Designing a nanobody against a bacterial tyrosine phosphatase

The target is a low molecular weight protein tyrosine phosphatase family protein from Betaproteobacteria: MPTDLINVLFICGKNRWRSQTAEQMFAGHPDIACASASLSHDVDVAVTGELLEWAELIFVMEPEHKDKLSDRFKDHLRGKRVVCLGILDHYKYMDPALVKLLRIKVPPHLPGGGQVY

The starting binder is a 124-residue nanobody: QVQLQESGGGLEQAGDSLRLSCAASGLTSSTHYAGWFRQAPGKEREFVAYIILIAGSTYYTNSVKGRFTISRDNAKNTVYLQMNSLKPEDTAVYYCARSRSSIGLRGEEGYDYWGQGTQVTVSS

A model of the two together, with the target as the first chain:
């Protein structure tokens, strides 16, 4: 039985509401294993080198998150796909508008390509 | 569905060590977070430690930090709690738990799947 899951990490900057919403939405996806973390240290799950080494595909929410990630973890990002979703910090956990945005923006990057979830 | 089974509980003297195990079975591939909780008689269940299974990062409640170590063996789908320097205050039923999401890992509502618990008793 092949273990063909793609390791996906969703990252927010300050809180984890956008990344935790994405993690929850895609937790049951048959082709990925996913997790979420924040660039802030004041959260339950902060980004670490170990999480980045596990991830094969990384989603960030805003361009500045990509910059901060690169500045702090340069050596852990070599060869990793980092995709910015362009989702601003306007949403709480599982906000229906956020869910709608994630359903549009995430699936094009996942295995099986482009299917709306 | 995920099934969790704790083992390793028992009666110990203060200052001794004990290792708990939590074996997981079923559809575990999406449960990337594991924790230990404990409940003393007449008290609320309280957070002890969690581990991010995919990264190995750990967090501990203050009263066990430096004495307890949560760890994993992903090949065996098993999480451990090594309890050193045991105190009578550690007497409780210990529960392992797993979650599909990283929401609320320090609270019992953050976990989707629970074991039935194993008793740890520490005499002075």
């Amino acid at each position: 039985m092949p273990t063909d899951l793609i390791n996906v990490l969703f990252i927010c900057g300050k809180n984890r509401w956008r990344s935790q919403t994405a993690e929850q939405m895609f937790a049951g996806h048959p082709d990925i294993a996913c997790a979420s973390a924040s660039l802030s240290h004041d959260v339950d799950v902060a980004v670490t080198g170990e999480l980045l080494e596990w991830a094969e595909l990384i989603f960030v929410m805003e361009p500045e998150h990509k910059d901060k990630l690169s500045d702090r973890f340069k050596d852990h990002l070599r060869g990793k796909r980092v995709v910015c979703l362009g989702i601003l910090d306007h949403y709480k956990y599982m906000d229906p508008a956020l869910v709608k945005l994630l359903r549009i923006k995430v699936p094009p990057h996942l295995p099986g390509g482009g299917q709306v979830y | 569905q995920v099934q969790l089974q704790e083992s390793g509980g028992g009666l110990e003297q203060a200052g001794d060590s004990l290792r708990l195990s939590c074996a997981a079975s079923g559809l575990t591939s999406s449960t990337h977070y594991a924790g230990w909780f404990r409940q003393a008689p007449g008290k609320e269940r309280e957070f002890v430690a969690y581990i991010i299974l995919i990264a190995g990062s750990t967090y501990y409640t203050n009263s066990v930090k430096g004495r307890f170590t949560i760890s994993r063996d992903n090949a065996k789908n098993t999480v451990y709690l090594q309890m050193n320097s045991l105190k009578p205050e550690d007497t409780a039923v210990y529960y392992c738990a797993r979650s599909r999401s990283s929401i609320g890992l320090r609270g019992e509502e953050g976990y989707d799947y629970w074991g039935q618990g194993t008793q740890v008793t520490v005499s002075s």

Residues are numbered sequentially along each chain, not by an antibody scheme. However plausible they seem, all structures and binding effects here are computed, not measured.

The site spans helices, a strand and nearby loops. In the binder's CDR1, His32 and Tyr33 hydrogen-bond to the target's strand, and Tyr33 also to target Glu23. CDR2 lies against target Val45, Leu51 and Trp54, while CDR3 reaches target Arg16, Gln20 and Glu23. Each design mutates the parent, meaning the best binder so far.

Is serine 29 to asparagine, in CDR1, an improvement or a regression?

Result: neither; predicted binding is on par. Serine only grazes target Leu5 and Ala33, and asparagine merely adds a brush with Thr3. The parent stays.

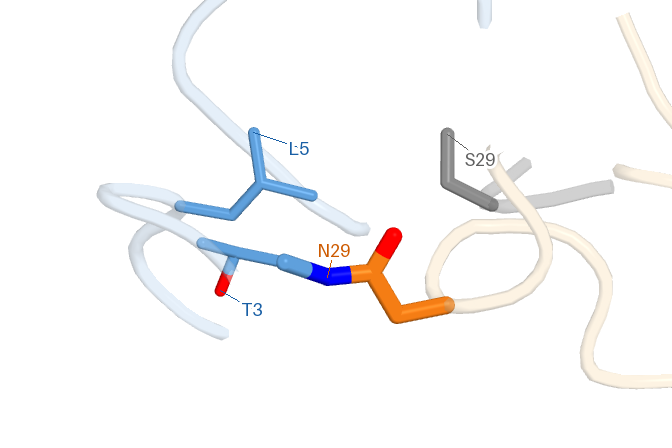
Serine 29 to asparagine near target Thr3 and Leu5, with the old side chain gray, the new one orange and target residues blue. Only one of the repeated predictions is pictured each time, with dashes for its possible hydrogen bonds; only those that persist from model to model count as bonds in the text.

Do histidine 32 to isoleucine, serine 57 to asparagine, serine 101 to proline and glycine 107 to arginine together disrupt association?

Result: yes, predicted association suffers, and no reliable placement emerges. Isoleucine cannot reproduce histidine's hydrogen bond to the backbone of target Cys34, and proline may constrain CDR3, but none of the four mutations can be singled out.

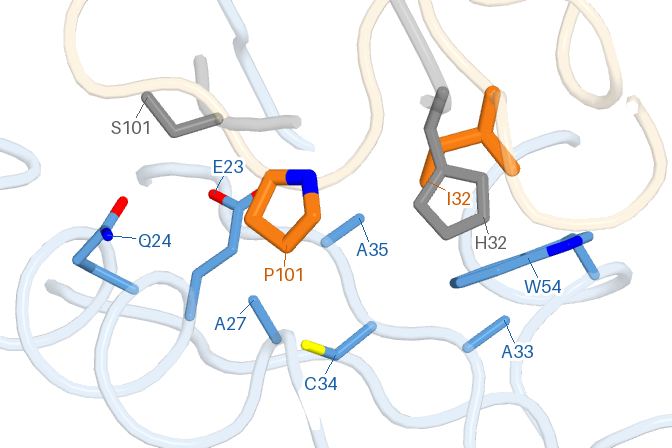
Serine 101 to proline and histidine 32 to isoleucine, with target Glu23, Gln24, Ala33 and Cys34.

What is the binding outcome of isoleucine 54 to valine, in CDR2?

Result: predicted binding is impaired. Isoleucine rests against target Leu51 and Trp54, and the shorter valine may reach them less well in this parent, though its placement is too uncertain to tell.

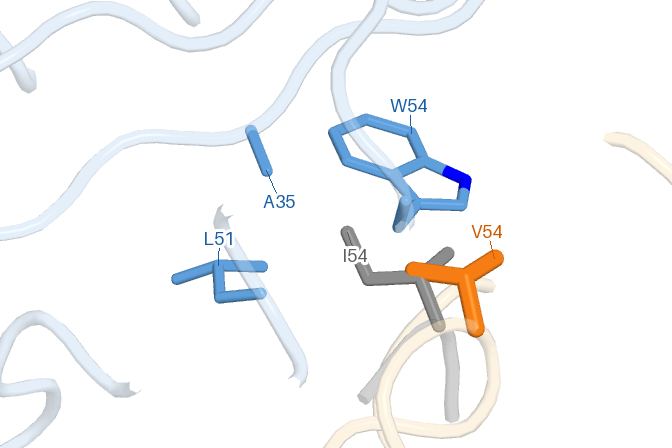
Isoleucine 54 to valine, with target Ala35, Leu51 and Trp54.

Does alanine 55 to glycine, next door, help or hurt?

Result: it helps predicted binding, and this design becomes the parent. Alanine sits against target Glu50 and Leu51, whereas glycine only skims Glu50. The binder shifts: its Ser30 meets target Ala33, its His32 meets Trp54, and its Ser101 hydrogen-bonds to Gln24. It gives up a hydrogen bond and salt bridge to target Asp44 and a backbone bond to Arg16. Removing the methyl group may permit a better overall fit.

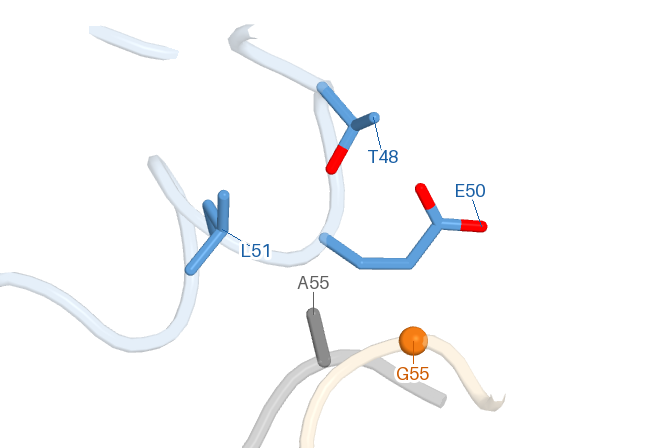
Alanine 55 to glycine, with target Thr48, Glu50 and Leu51.

Could serine 29 to aspartate boost affinity?

Result: no, it is expected to reduce binding. The light contacts with target Leu5 and Ala33 disappear, and the binder shifts, gaining a bond to target Cys34 but losing packing against Gln24. A negative charge may suit those nonpolar neighbours of position 29 poorly.

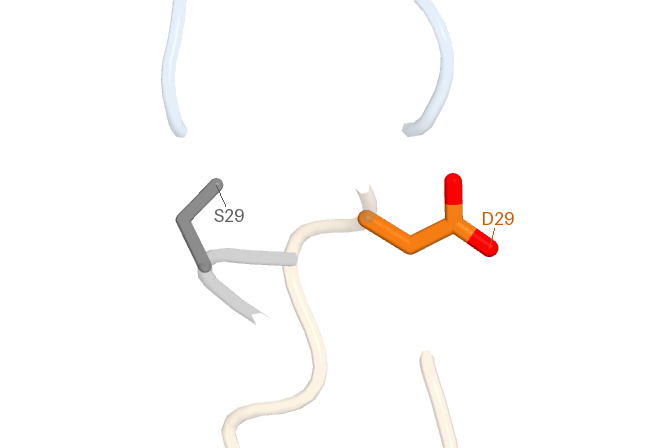
Serine 29 to aspartate, with the old binder laid onto the new pose.

Are serine 30 to lysine, tyrosine 33 to arginine, serine 101 to threonine and serine 102 to glycine together a gain or a loss?

Result: a predicted loss. Binder Lys30 trades packing on target Ala33 for backbone bonds to Ala27 and His29, and binder Thr101 trades a bond to target Gln24 for packing on Glu23. Binder Arg33 loses tyrosine's hold on Glu23, while Gly102 bonds to target Arg16 and Glu23 through its backbone alone. The missing hydroxyls at 33 and 102 are plausible causes, though not isolated here.

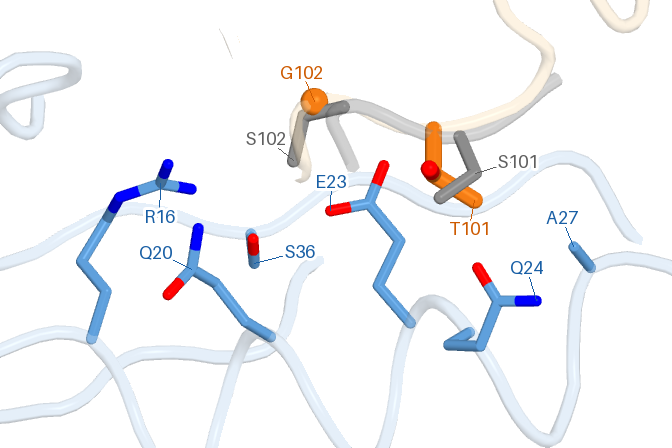
Serine 102 to glycine and serine 101 to threonine, with target Arg16, Gln20, Glu23 and Gln24.

Does serine 29 to phenylalanine disrupt association with the target?

Result: yes, association is predicted to be severely disrupted, with no convincing bound arrangement. Serine lightly touches target Leu5 and Ala33, and although both are hydrophobic, there may be too little room for a ring. Even a residue that only grazes the target may face tight limits on size.

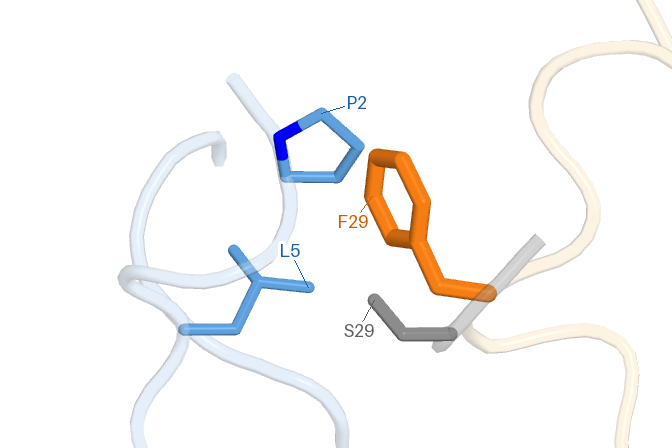
Serine 29 to phenylalanine, with target Pro2 and Leu5.

How does binding fare with isoleucine 54 to phenylalanine?

Result: predicted binding is greatly impaired, and the complex cannot be modelled reliably. The patch formed by target Leu51 and Trp54 probably accommodates a branched aliphatic group better than a bulky ring.

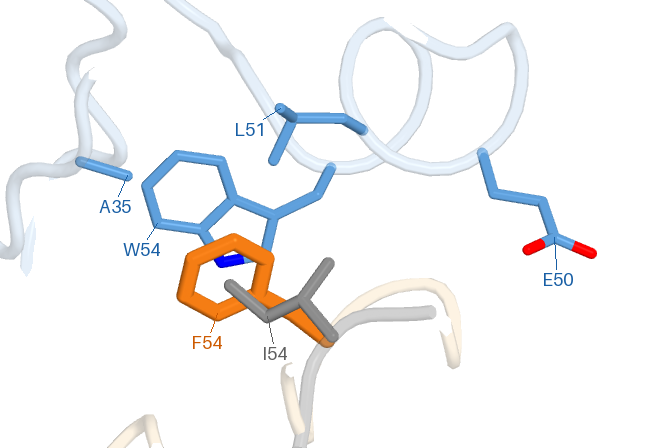
Isoleucine 54 to phenylalanine, with target Ala35, Glu50, Leu51 and Trp54.

Does serine 102 to leucine, in CDR3, help or hurt?

Result: it hurts predicted binding badly, leaving no trustworthy placement. Serine hydrogen-bonds to target Arg16 and Glu23. Leucine's side chain cannot, and presumably crowds these charged groups.

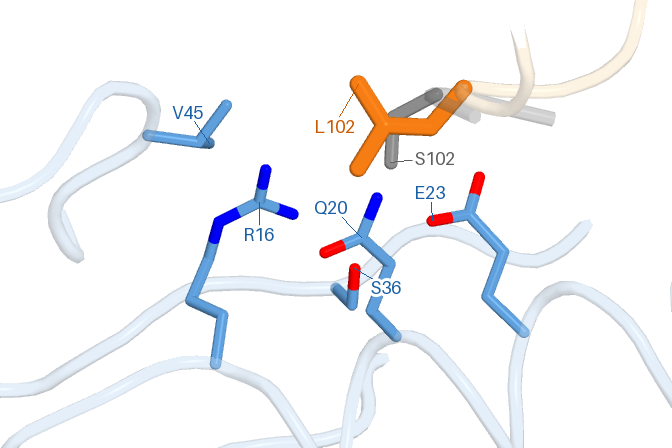
Serine 102 to leucine, with target Arg16, Gln20 and Glu23.

Could isoleucine 103 to valine strengthen binding?

Result: yes, a gain is predicted, and valine is carried forward. Both side chains lie against target Gln20, Gln24 and Tyr93, so the contacts do not explain the difference.

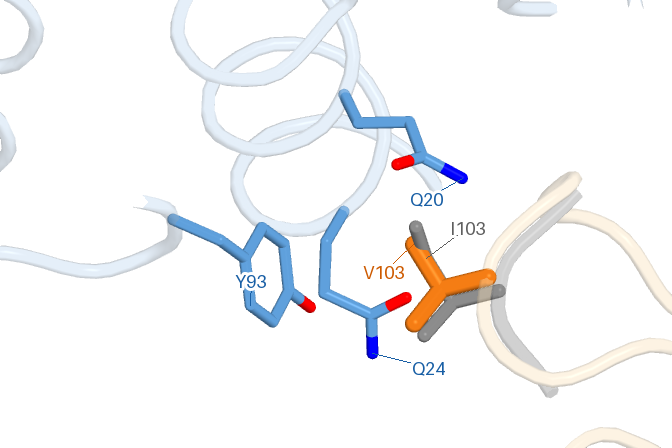
Isoleucine 103 to valine, with target Gln20, Gln24 and Tyr93.

Is serine 57 to asparagine, in CDR2, an improvement or a regression?

Result: neither, by prediction. Serine has no lasting contact and asparagine just brushes target Asp44. The parent stays.

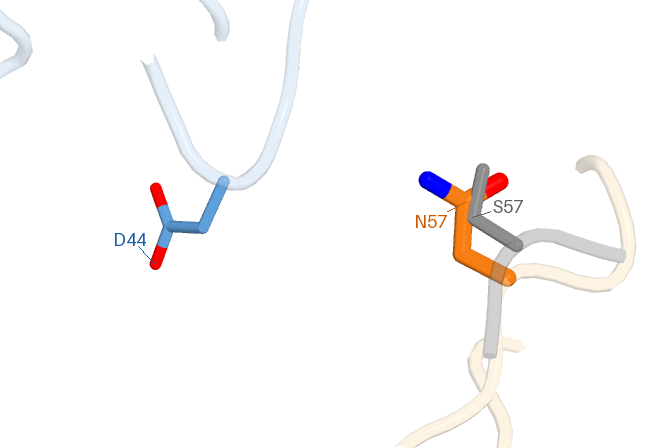
Serine 57 to asparagine, with target Asp44.

Is association disrupted by combining serine 29 to asparagine, isoleucine 52 to methionine, isoleucine 54 to valine and serine 57 to asparagine?

Result: no, predicted association improves, and all four enter the parent. Binder Asn29 now packs against target Leu5, and Asn57 bonds to the backbone of target Asp44. Met52 retains contact with target Val45, and Val54 with target Leu51 and Trp54. Elsewhere, binder His32 moves from target Ala33 to Ala35, and framework Arg72 gains a salt bridge to target Glu50. Singly, the asparagines are predicted to be neutral and valine to harm an earlier parent, so context seems to matter; methionine, untested alone, cannot take the credit.

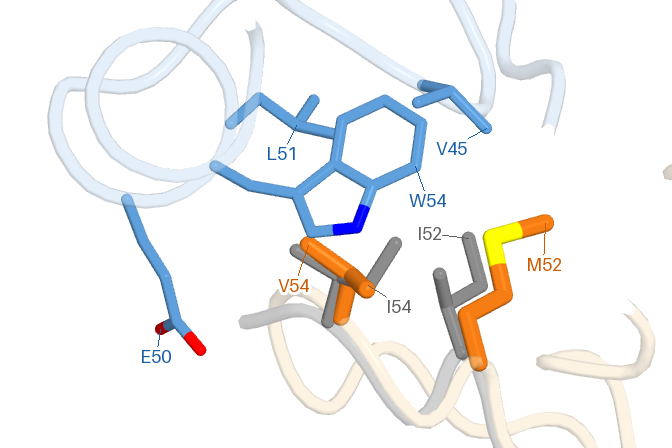
Isoleucine 54 to valine and isoleucine 52 to methionine, with target Val45, Glu50, Leu51 and Trp54.

What does glycine 107 to arginine, in CDR3, do to binding?

Result: predicted binding is essentially unchanged. Neither residue engages the target consistently, and glycine stays.

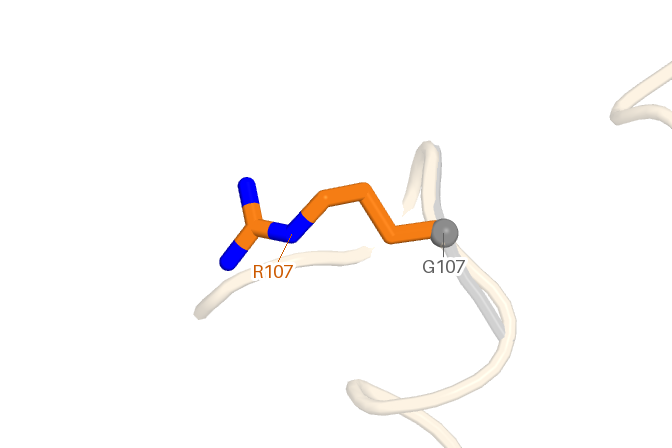
Glycine 107 to arginine, with no target residue near enough to draw.

Does tyrosine 33 to proline help or hurt?

Result: it greatly hurts predicted binding. The hydrogen bond to target Glu23 vanishes, the binder shifts, and its Ser30 and His32 lose their hold on the target's strand. New CDR2 contacts with target Asp44, Val45 and Thr48 apparently cannot compensate.

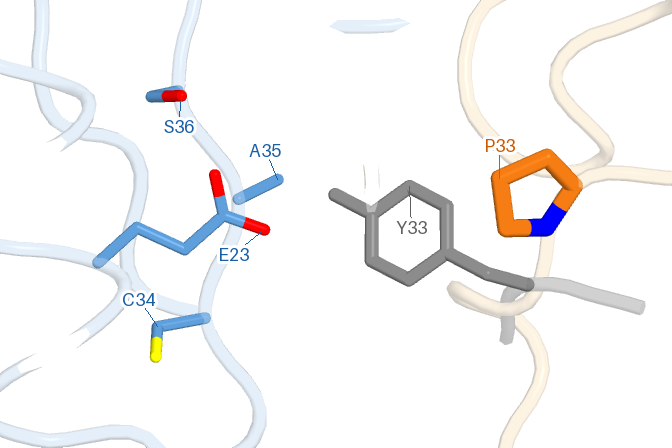
Tyrosine 33 to proline, with target Glu23, Cys34, Ala35 and Ser36.

Could tyrosine 33 to serine boost affinity?

Result: no, expected binding drops sharply, and the binder finds no dependable position. Serine keeps a hydroxyl but probably lacks the reach to bring it to target Glu23.

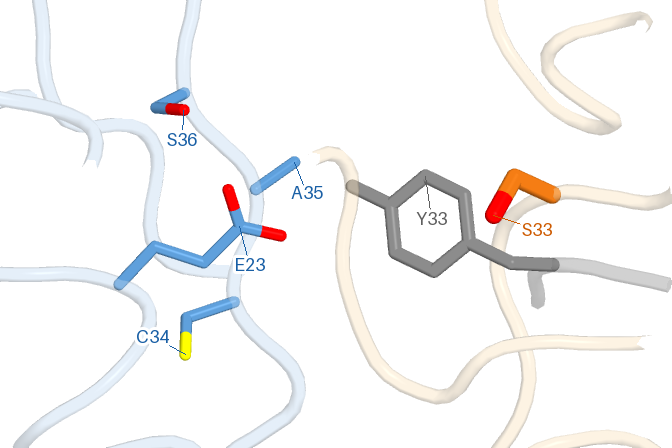
Tyrosine 33 to serine, with target Glu23, Cys34, Ala35 and Ser36.

The best design carries Asn29, Met52, Val54, Gly55, Asn57 and Val103: QVQLQESGGGLEQAGDSLRLSCAASGLTNSTHYAGWFRQAPGKEREFVAYIMLVGGNTYYTNSVKGRFTISRDNAKNTVYLQMNSLKPEDTAVYYCARSRSSVGLRGEEGYDYWGQGTQVTVSS

It is predicted to bind far better than the start, with moderate confidence in its modelled interface.

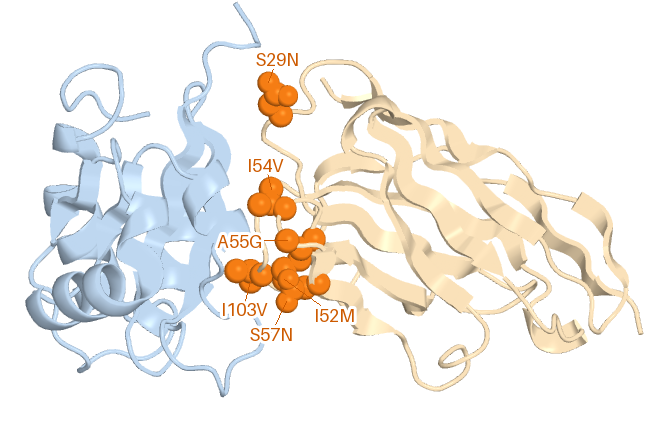
The final complex, target pale blue and binder pale orange, with side chains that differ from the start as orange spheres.

So what does this target want? The predictions favor hydrogen bonds around target Glu23, supplied by binder Tyr33 and a small, polar Ser102 that also reaches target Arg16 and Gln20. Binder His32 holds the target's strand, and Ser101 bonds to target Gln24. The predictions favor aliphatic packing too: Met52 on target Val45, Val54 on target Leu51 and Trp54, and Val103 on target Gln20, Gln24 and Tyr93. Glycine is preferred at 55, joining binder Arg72 at target Glu50, while asparagines at 29 and 57 serve in combination.

The predictions disfavor phenylalanine at binder positions 29 or 54, aspartate at 29, leucine at 102 and replacing Tyr33, and they support valine at 54 only alongside its companion mutations.